The site considered here on SlmA, a nucleoid occlusion factor from Gammaproteobacteria, mixes greasy and aromatic side chains with charges of both signs. A binder has to cover the nonpolar surface while finding acceptable neighbours for the polar groups around it. All structures and outcomes below are computed predictions, plausible but untested by experiment.

Target: MPRPSRKQAILESLAHELAAQSGNRITTASLAASAGVSEAALYRHFASKAKIFEALIEFAEESVFSRINKVLADSQETVARCYGICYLLLAFADRNPGITRLLLGDALTGENERLHKRVEQFFNRLETQLRQVLREAAMRNEREASVDPEVAARFIVDWSEGRLHHYRRSIFTTSPMDGLEQSWALVVKAVF

Starting binder, a 64-residue helical miniprotein: MSKEEELRRLEEKLRRLKEEQRRLKEEFKRTPPGSPRGKELKEQIQEVKTDINIVKIKILVAKE

Co-folded model of the target and the binder:
């Protein structure tokens, strides 16, 4: 892997500070210090703190949804497709505690309203993907949900978010992957 | 567990599942399709298909 750019180093510093959960408000000064750059250099790469947060959310979107697209492009069975969407999200979060905190919104208190809407859109996009997979099952001659696709998609997203909330509440000690297979088996019984 | 250990375990699981799938499909060929055992085998083949796809997803994630 090539040496990280200054932009990447700044983003890694933000993710690190988010994961630390110090309770202190994150400032451009603290991020610059943590990244080993001047505040002026930080501003050359990002016009504002909000832009740094936005770039980190964009990284999460690209990481999760590009992989989801790969899984869905392969010929897959409906249960495995739904599992794959959830697995990719939960595995990403497991490796990225600071970004998980950001996606759950509690680090955005006092931040730009656009950022709150941006993280809401992340989960809305996941729900839309699940709904699409579930609606397509009949046309693809695959296993169908036993309940309305809208209900099933919402249930699965809510279940996934609950695992992320537990991870954050435990100060990142209870992995979202812990007991995943047994928990997923309950989801399958409920939805399929 | 290291990334390499996880990948080894997943790839071994995939190999075992593909062998099980082959075995179930061979038995299905020798079984009347409408019989109780034929119906059971069809369900087992579907379950193994789902498991194979799930393991492939886990391998994809583990390689990153």
């Amino acid at each position: 892997m090539p040496r990280p750019s200054r932009k990447q180093a700044i983003l890694e510093s933000l993710a690190h500070e988010l994961a630390a959960q110090s309770g202190n408000r994150i400032t451009t000064a603290s991020l610059a210090a943590s990244a080993g750059v001047s505040e002026a250099a930080l501003y050359r790469h990002f016009a504002s703190k909000a832009k740094i947060f936005e770039a980190l959310i964009e990284f999460a979107e690209e990481s999760v949804f590009s992989r989801i697209n790969k899984v869905l492009a392969d010929s897959q069975e409906t249960v495995a497709r739904c599992y794959g969407i959830c697995y990719l999200l939960l595995a990403f979060a497991d490796r990225n505690p600071g970004i998980t905190r950001l996606l759950l919104g509690d680090a955005l208190t006092g931040e730009n309203e656009r950022l709150h809407k941006r993280v809401e859109q992340f989960f809305n996009r996941l729900e839309t993907q699940l709904r699409q997979v579930l609606r397509e099952a009949a046309m693809r001659n695959e296993r169908e949900a036993s309940v309305d696709p809208e209900v099933a998609a919402r249930f699965i997203v809510d279940w996934s978010e609950g695992r992320l909330h537990h991870y954050r509440r435990s100060i990142f000690t209870t992995s979202p992957m812990d007991g995943l297979e047994q928990s997923w088996a309950l989801v399958v019984k409920a939805v399929f | 567990m290291s990334k390499e250990e996880e990948l080894r375990r997943l790839e071994e699981k995939l190999r075992r599942l593909k062998e099980e799938q082959r075995r179930l499909k061979e038995e299905f060929k020798r079984t009347p399709p409408g019989s109780p055992r034929g119906k059971e085998l069809k369900e087992q083949i579907q379950e193994v298909k789902t498991d194979i796809n799930i393991v492939k997803i886990k391998i994809l994630v583990a390689k990153e």

Residues numbered up to 64 below are the binder's, and all higher numbers are the target's. Each variant is built on, and compared with, the best design so far: the incumbent.

## Position 64

Q: Suppose we introduce Glu64Asp. What happens to binding?

A: Predicted binding increases. At the binder's tail, both acids lie against the target's Arg67 and form a salt bridge with it. The contacts don't explain the gain, though a shorter side chain may lose less freedom on pairing. Asp64 is carried forward.

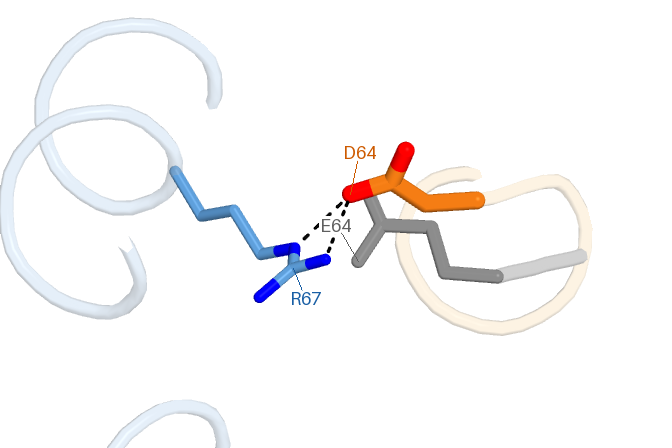
Glu64Asp beside Arg67, with the old side chain gray, the new one orange and target residues blue. Only one of the repeated predictions is pictured each time, with dashes for its possible hydrogen bonds; the description keeps to bonds found in a majority of the models.

## Position 57

Q: Does binding get worse or better with Ile57Val?

A: Worse, the model predicts. Ile57, on the binder's second helix, rests on Val71, Ala80 and Gly84. Valine trades Ala80 for Tyr87, and Asn53 picks up Ser75. With one carbon fewer, valine probably fills this nonpolar patch less well. Ile57 stays.

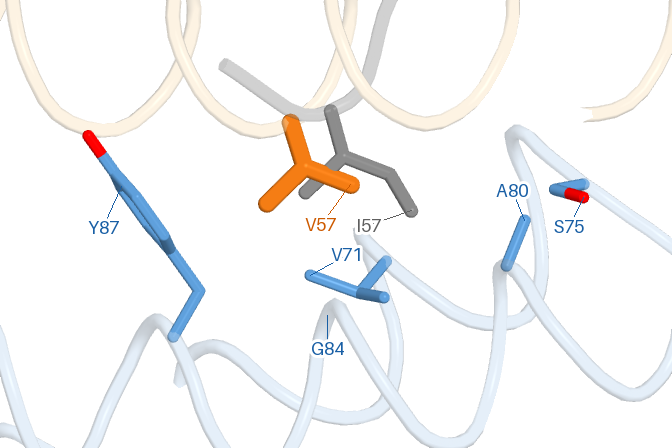
Ile57Val with Val71, Ala80, Gly84 and Tyr87.

## Positions 54 and 57

Q: Is Ile54Lys/Ile57Phe neutral for binding?

A: No, it's predicted to be very detrimental. Ile54 had covered Ala80 and Tyr83, next to Ile57's patch, and now the binder has no reliable placement. A buried charge or an oversized ring could be responsible. Both isoleucines stay.

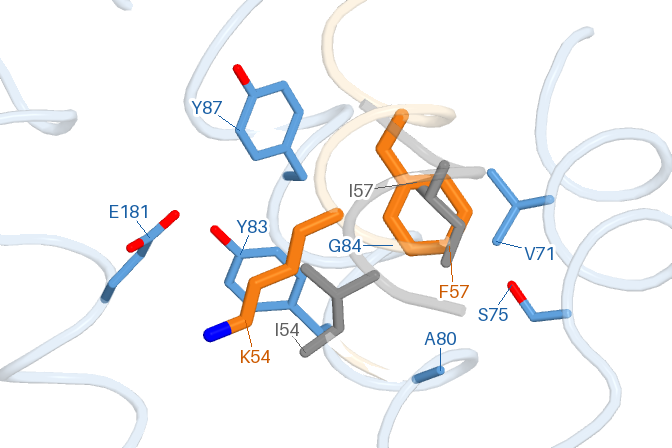
Ile54Lys/Ile57Phe with Val71, Ala80, Tyr83 and Gly84.

## Positions 50 and 61

Q: How does Thr50Ser/Val61Leu rate as a modification?

A: Highly beneficial to predicted binding. Ser50 keeps threonine's hydrogen bond to Glu77 and contact with Val79, and adds a hydrogen bond to Arg143. Leu61 retains Tyr87 and Leu88 while also reaching Val71. Nearby, Gln46 meets Arg143 and Asn53 meets Ser75 and Glu77, though Lys58 leaves Tyr87. Either change could drive the gain, and both are carried forward.

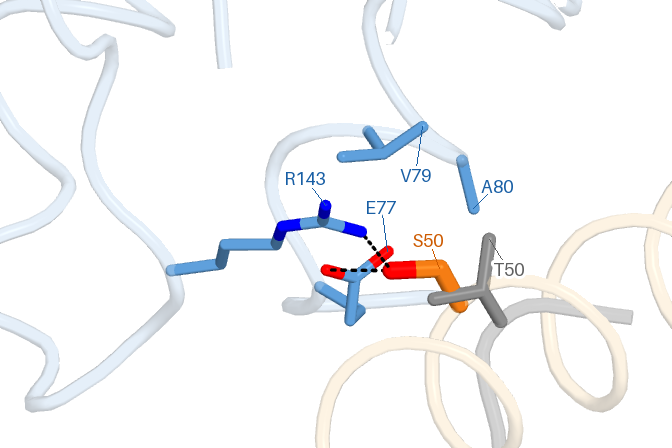
Thr50Ser with Glu77, Val79 and Arg143.

## Positions 50 and 61 again

Q: How does Ser50Asp/Leu61Asp affect the bound state?

A: The modelled complex is strongly destabilised. Asp50 loses serine's hydrogen bonds and finds no lasting partner. Asp61 pairs with Arg67 and Arg95, but gives up Val71 and puts a charge against Tyr87 and Leu88. The binder shifts, and Lys49 swaps its salt bridge from Glu142 to Glu77. The new ion pairs apparently cannot cover the losses, and the incumbent stands.

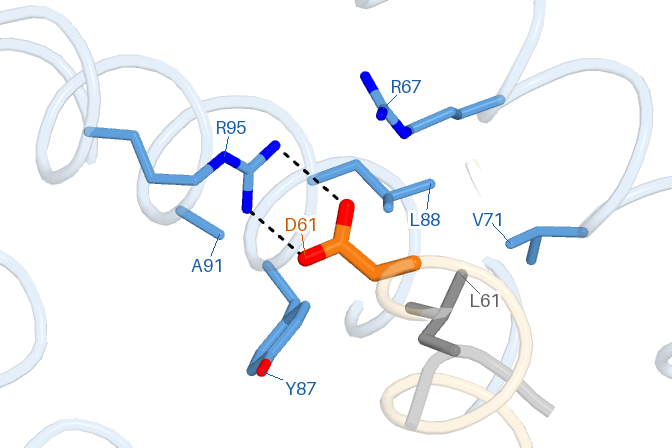
Leu61Asp with Arg67, Val71, Tyr87, Leu88 and Arg95.

## Position 46

Q: If we introduce Gln46Arg, what happens to binding?

A: Predicted binding stays about level. Both residues lean on the target's Arg143. Arginine brings a like charge close, but the contact may offset the repulsion. Gln46 stays.

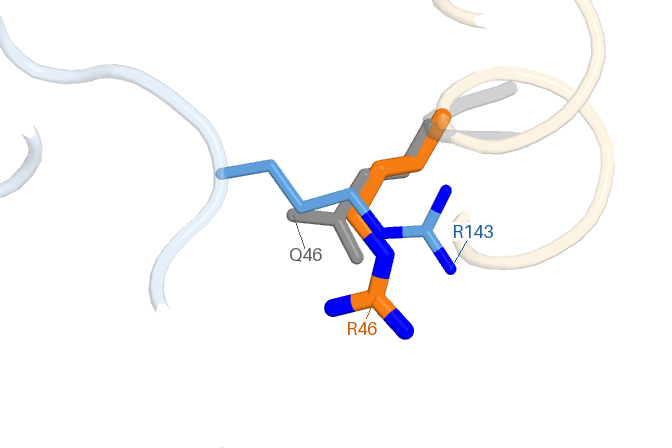
Gln46Arg beside Arg143.

## Position 50

Q: Is binding worse or better with Ser50Tyr?

A: Much worse, according to the prediction. Serine bonded to Glu77 and Arg143, whereas tyrosine yields no trustworthy bound arrangement. It still has a hydroxyl, but on a ring probably too large for the space by Val79. Ser50 stays.

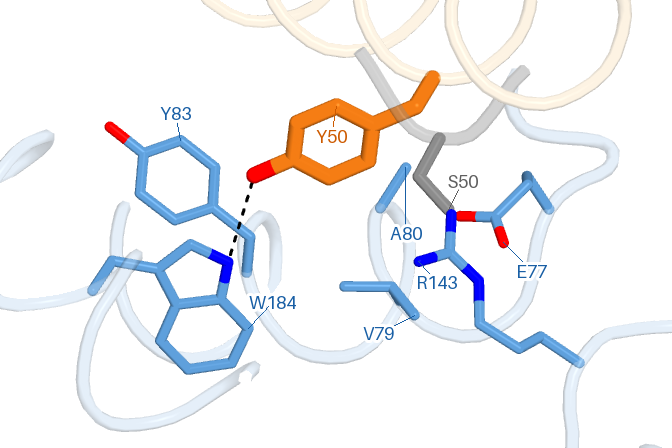
Ser50Tyr with Glu77, Val79 and Arg143.

## Position 50 again

Q: Is Ser50Asp a neutral change on its own?

A: No, it's expected to hurt binding badly. Aspartate forms a salt bridge with Arg143, but faces the like charge of Glu77 where serine offered a hydrogen bond. Lys49 also loses Glu142, and Asn53 loses Ser75. A hydroxyl can serve both an acid and a base, which a carboxylate here seemingly cannot. Ser50 stays.

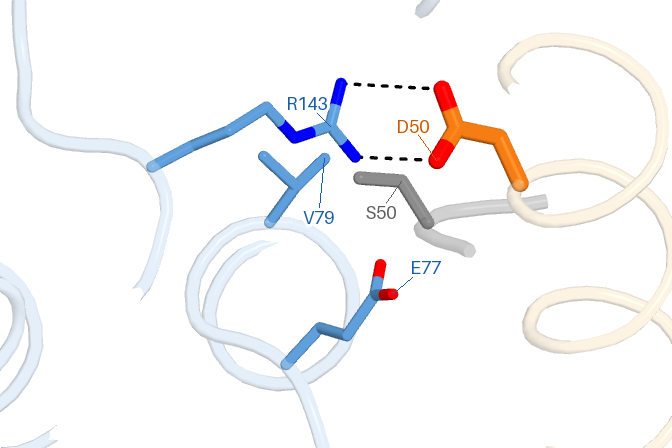
Ser50Asp with Glu77, Val79 and Arg143.

## Positions 57 and 61

Q: How would you rate Ile57Glu/Leu61Met?

A: Very harmful to predicted binding. Ile57 had touched Val71, Ser75 and Ala80, and Leu61 had touched Val71, Tyr87 and Leu88. The variant has no dependable docking position. Burying glutamate is the likelier cause, though methionine isn't tested alone. Neither is kept.

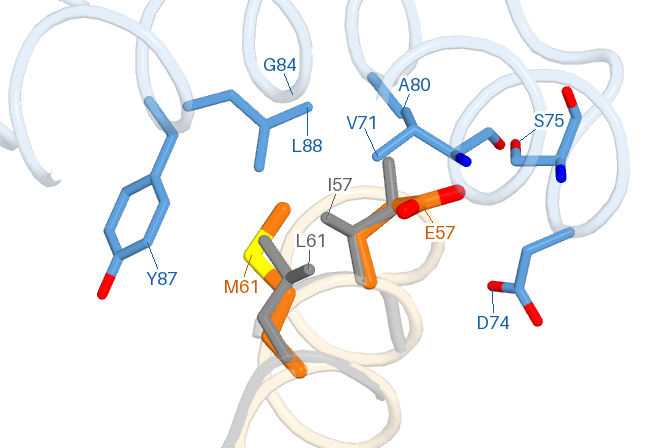
Ile57Glu/Leu61Met laid onto the earlier design's pose, with Val71, Ala80, Tyr87 and Leu88.

## Positions 47 and 61

Q: What does Glu47Asp/Leu61Ile do to the bound state?

A: It is stabilised in the model. Glu47 only grazed Arg143, whereas Asp47 forms a salt bridge with it. Ile61 keeps leucine's partners, Val71, Tyr87 and Leu88. The bridge is an appealing explanation, but isoleucine's shape could matter too. Both are carried forward.

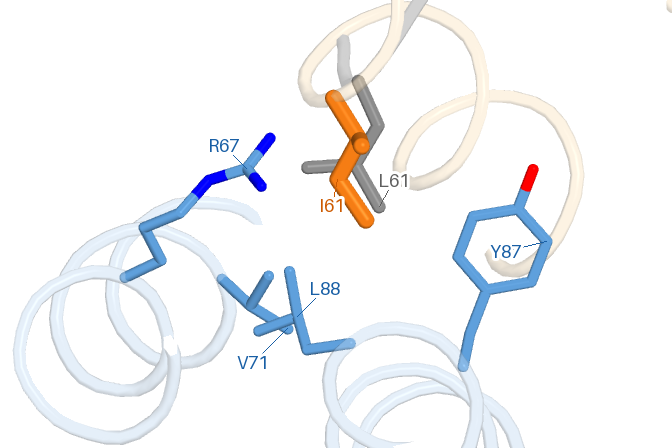
Leu61Ile with Val71, Tyr87 and Leu88.

## Positions 47 and 49

Q: Suppose we make Asp47Gly/Lys49Ile. What happens to binding?

A: Predicted binding drops sharply. Asp47 had paired with Arg143, while Lys49 lay along Glu77 and paired with Glu142. Neither replacement can form these bridges, and no convincing complex emerges. Glycine may also loosen the helix, so the blame is hard to assign. The incumbent stands.

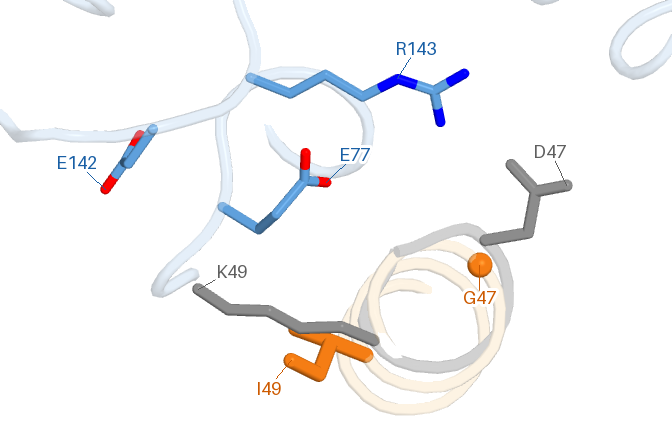
Asp47Gly/Lys49Ile with Glu77, Glu142 and Arg143.

## Position 48

Q: Does Val48Ile make binding worse or better?

A: Most likely neither, by the prediction. Neither side chain makes sustained contact with the target, so the extra carbon presumably has little to act on. Val48 stays.

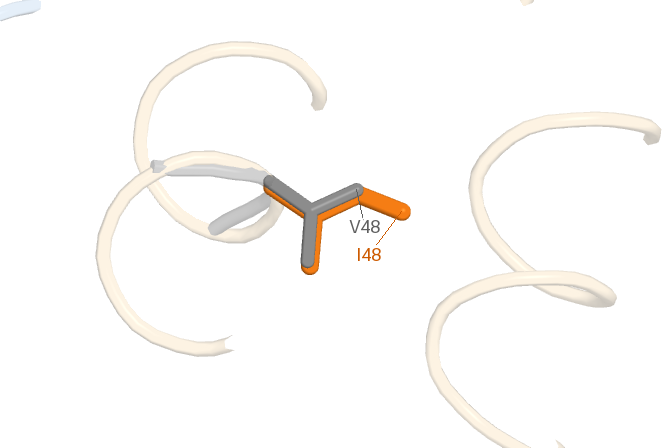
Val48Ile, with no target residue near enough to draw.

## Positions 49 and 61

Q: Is Lys49Gln/Ile61Leu neutral for binding?

A: No, it's computed to be severely detrimental. Lys49 had engaged Glu77 and Glu142, and Ile61 its nonpolar patch, but the variant can't be placed with confidence. Leucine worked at 61 earlier, which casts suspicion on Gln49 or the combination. The contacts don't settle it, and neither change is kept.

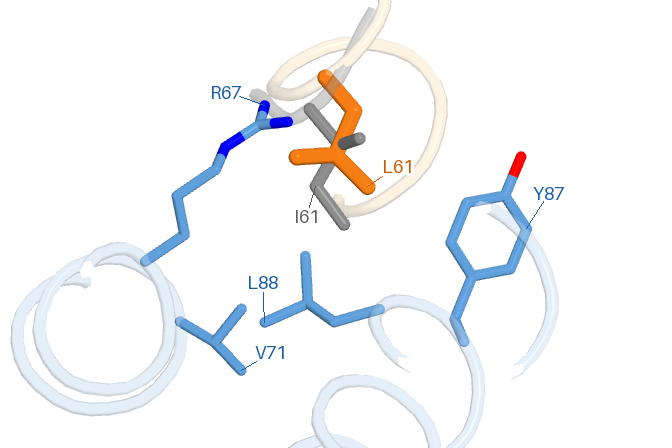
Ile61Leu with Val71, Tyr87 and Leu88.

## Position 60

Q: How does Leu60Met rate?

A: Roughly neutral for predicted binding. Leucine lies against Lys70 and Asp74, while methionine keeps Asp74 and exchanges Lys70 for Val71. It looks like an even trade, and Leu60 stays.

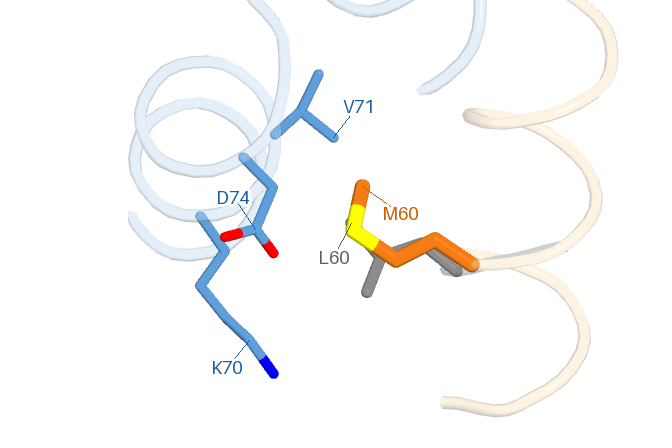
Leu60Met with Lys70, Val71 and Asp74.

## Position 46 again

Q: With Asp47 in place, how does Gln46Arg affect the bound state?

A: The predicted stability hardly moves. Gln46 now hydrogen-bonds to Arg143, and arginine gives that up while keeping contact and adding a like charge. The contacts don't show why this costs so little. Gln46 stays.

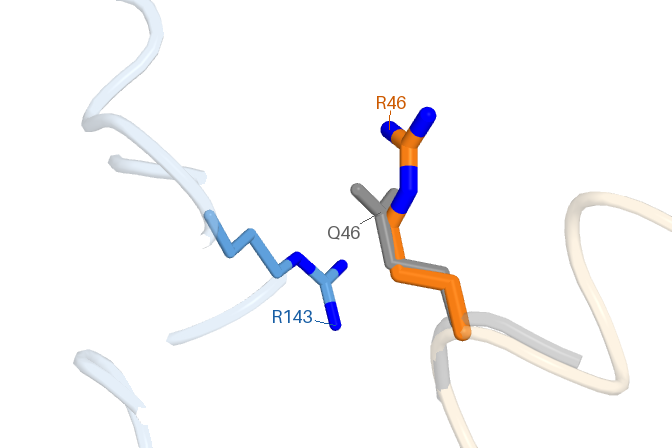
Gln46Arg next to Arg143.

## Positions 13 and 60

Q: What happens to binding if we introduce Lys13Arg/Leu60Met?

A: It is expected to stay put. On the binder's first helix, Arg13 preserves lysine's salt bridge to Glu181, suggesting that either base will serve. Met60 again trades Lys70 for Val71. The incumbent stands.

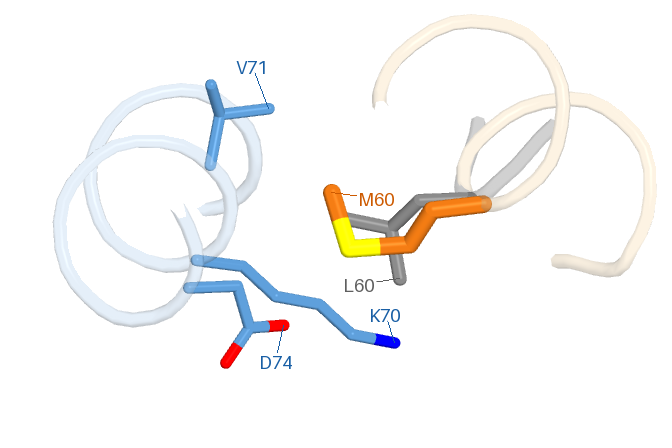
Leu60Met with Lys70, Val71 and Asp74.

## Position 49

Q: Is binding worse or better with Lys49Tyr?

A: Neither, the model suggests. Tyrosine loses the salt bridge to Glu142 but still lies against Glu77. That bridge therefore seems dispensable, and its loss alone is unlikely to explain the paired variants with Ile49 or Gln49. Lys49 stays.

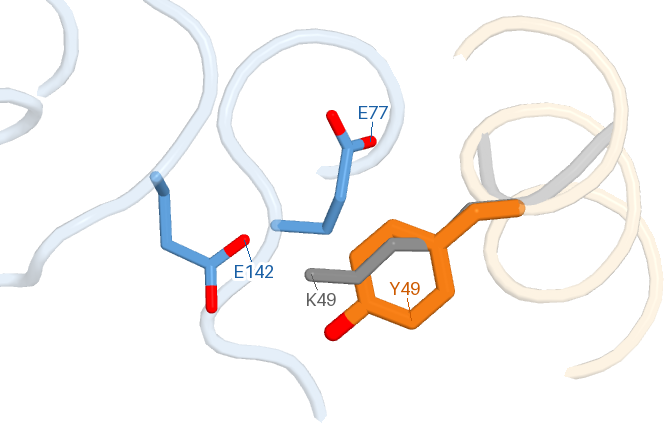
Lys49Tyr with Glu77 and Glu142.

## Position 58

Q: Is Lys58Leu a neutral change?

A: No, it's predicted to be beneficial. Lysine touched Tyr83 and paired with Glu181. Leucine gives up that bridge and nestles against both Tyr83 and Tyr87. Covering the rings is probably worth more than the ion pair, especially as Lys13 still partners Glu181. Leu58 is carried forward.

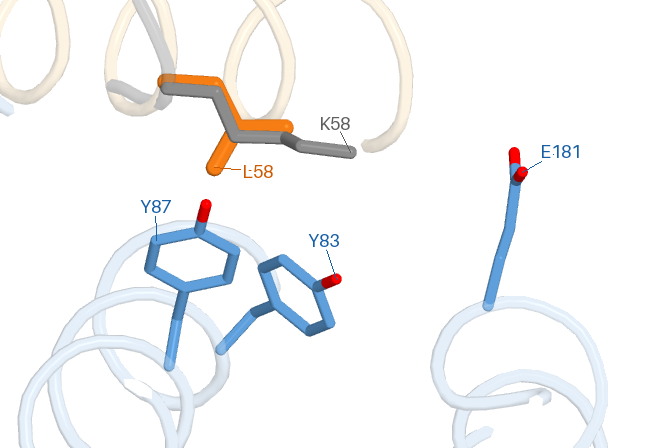
Lys58Leu with Tyr83, Tyr87 and Glu181.

## What this target wants

The best design carries Glu47Asp/Thr50Ser/Lys58Leu/Val61Ile/Glu64Asp. It has a confidently modelled interface and is predicted to bind far better than the starting design.

Final binder: MSKEEELRRLEEKLRRLKEEQRRLKEEFKRTPPGSPRGKELKEQIQDVKSDINIVKILILIAKD

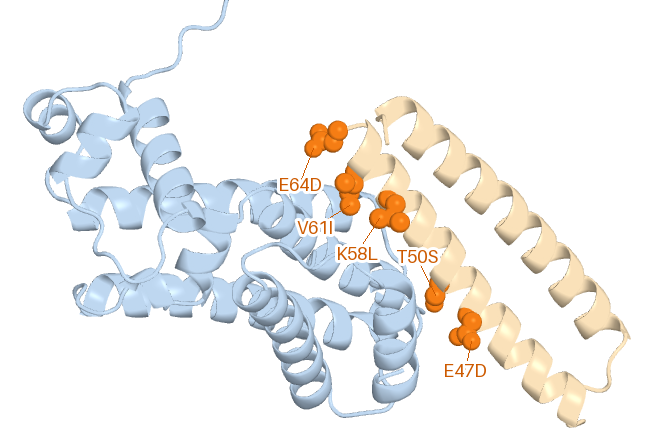
The final complex, with the target pale blue, the binder pale orange and side chains that differ from the start as orange spheres.

The predictions favor an aliphatic stripe along the binder's second helix. Ile54, Ile57, Leu58 and Ile61 together cover the target's Val71, Ala80, Tyr83, Tyr87 and Leu88. Isoleucine beats valine at 57, and leucine beats lysine at 58.

At position 50 they favor a small hydroxyl that can bond to both Glu77 and Arg143. At the ends of the stripe they favor short acids: Asp64 by Arg67 and Lys70, and, with less direct evidence, Asp47 by Arg143. Positions 13, 46, 48 and 60 tolerate the alternatives tried. Position 49 accepts lysine or tyrosine, with other residues in doubt.

The things to avoid are bulk or negative charge at 50 and, judging from paired changes, charge at 54, 57 or 61. A new salt bridge is not expected to help if it comes at the expense of nonpolar packing or puts an acid beside Glu77.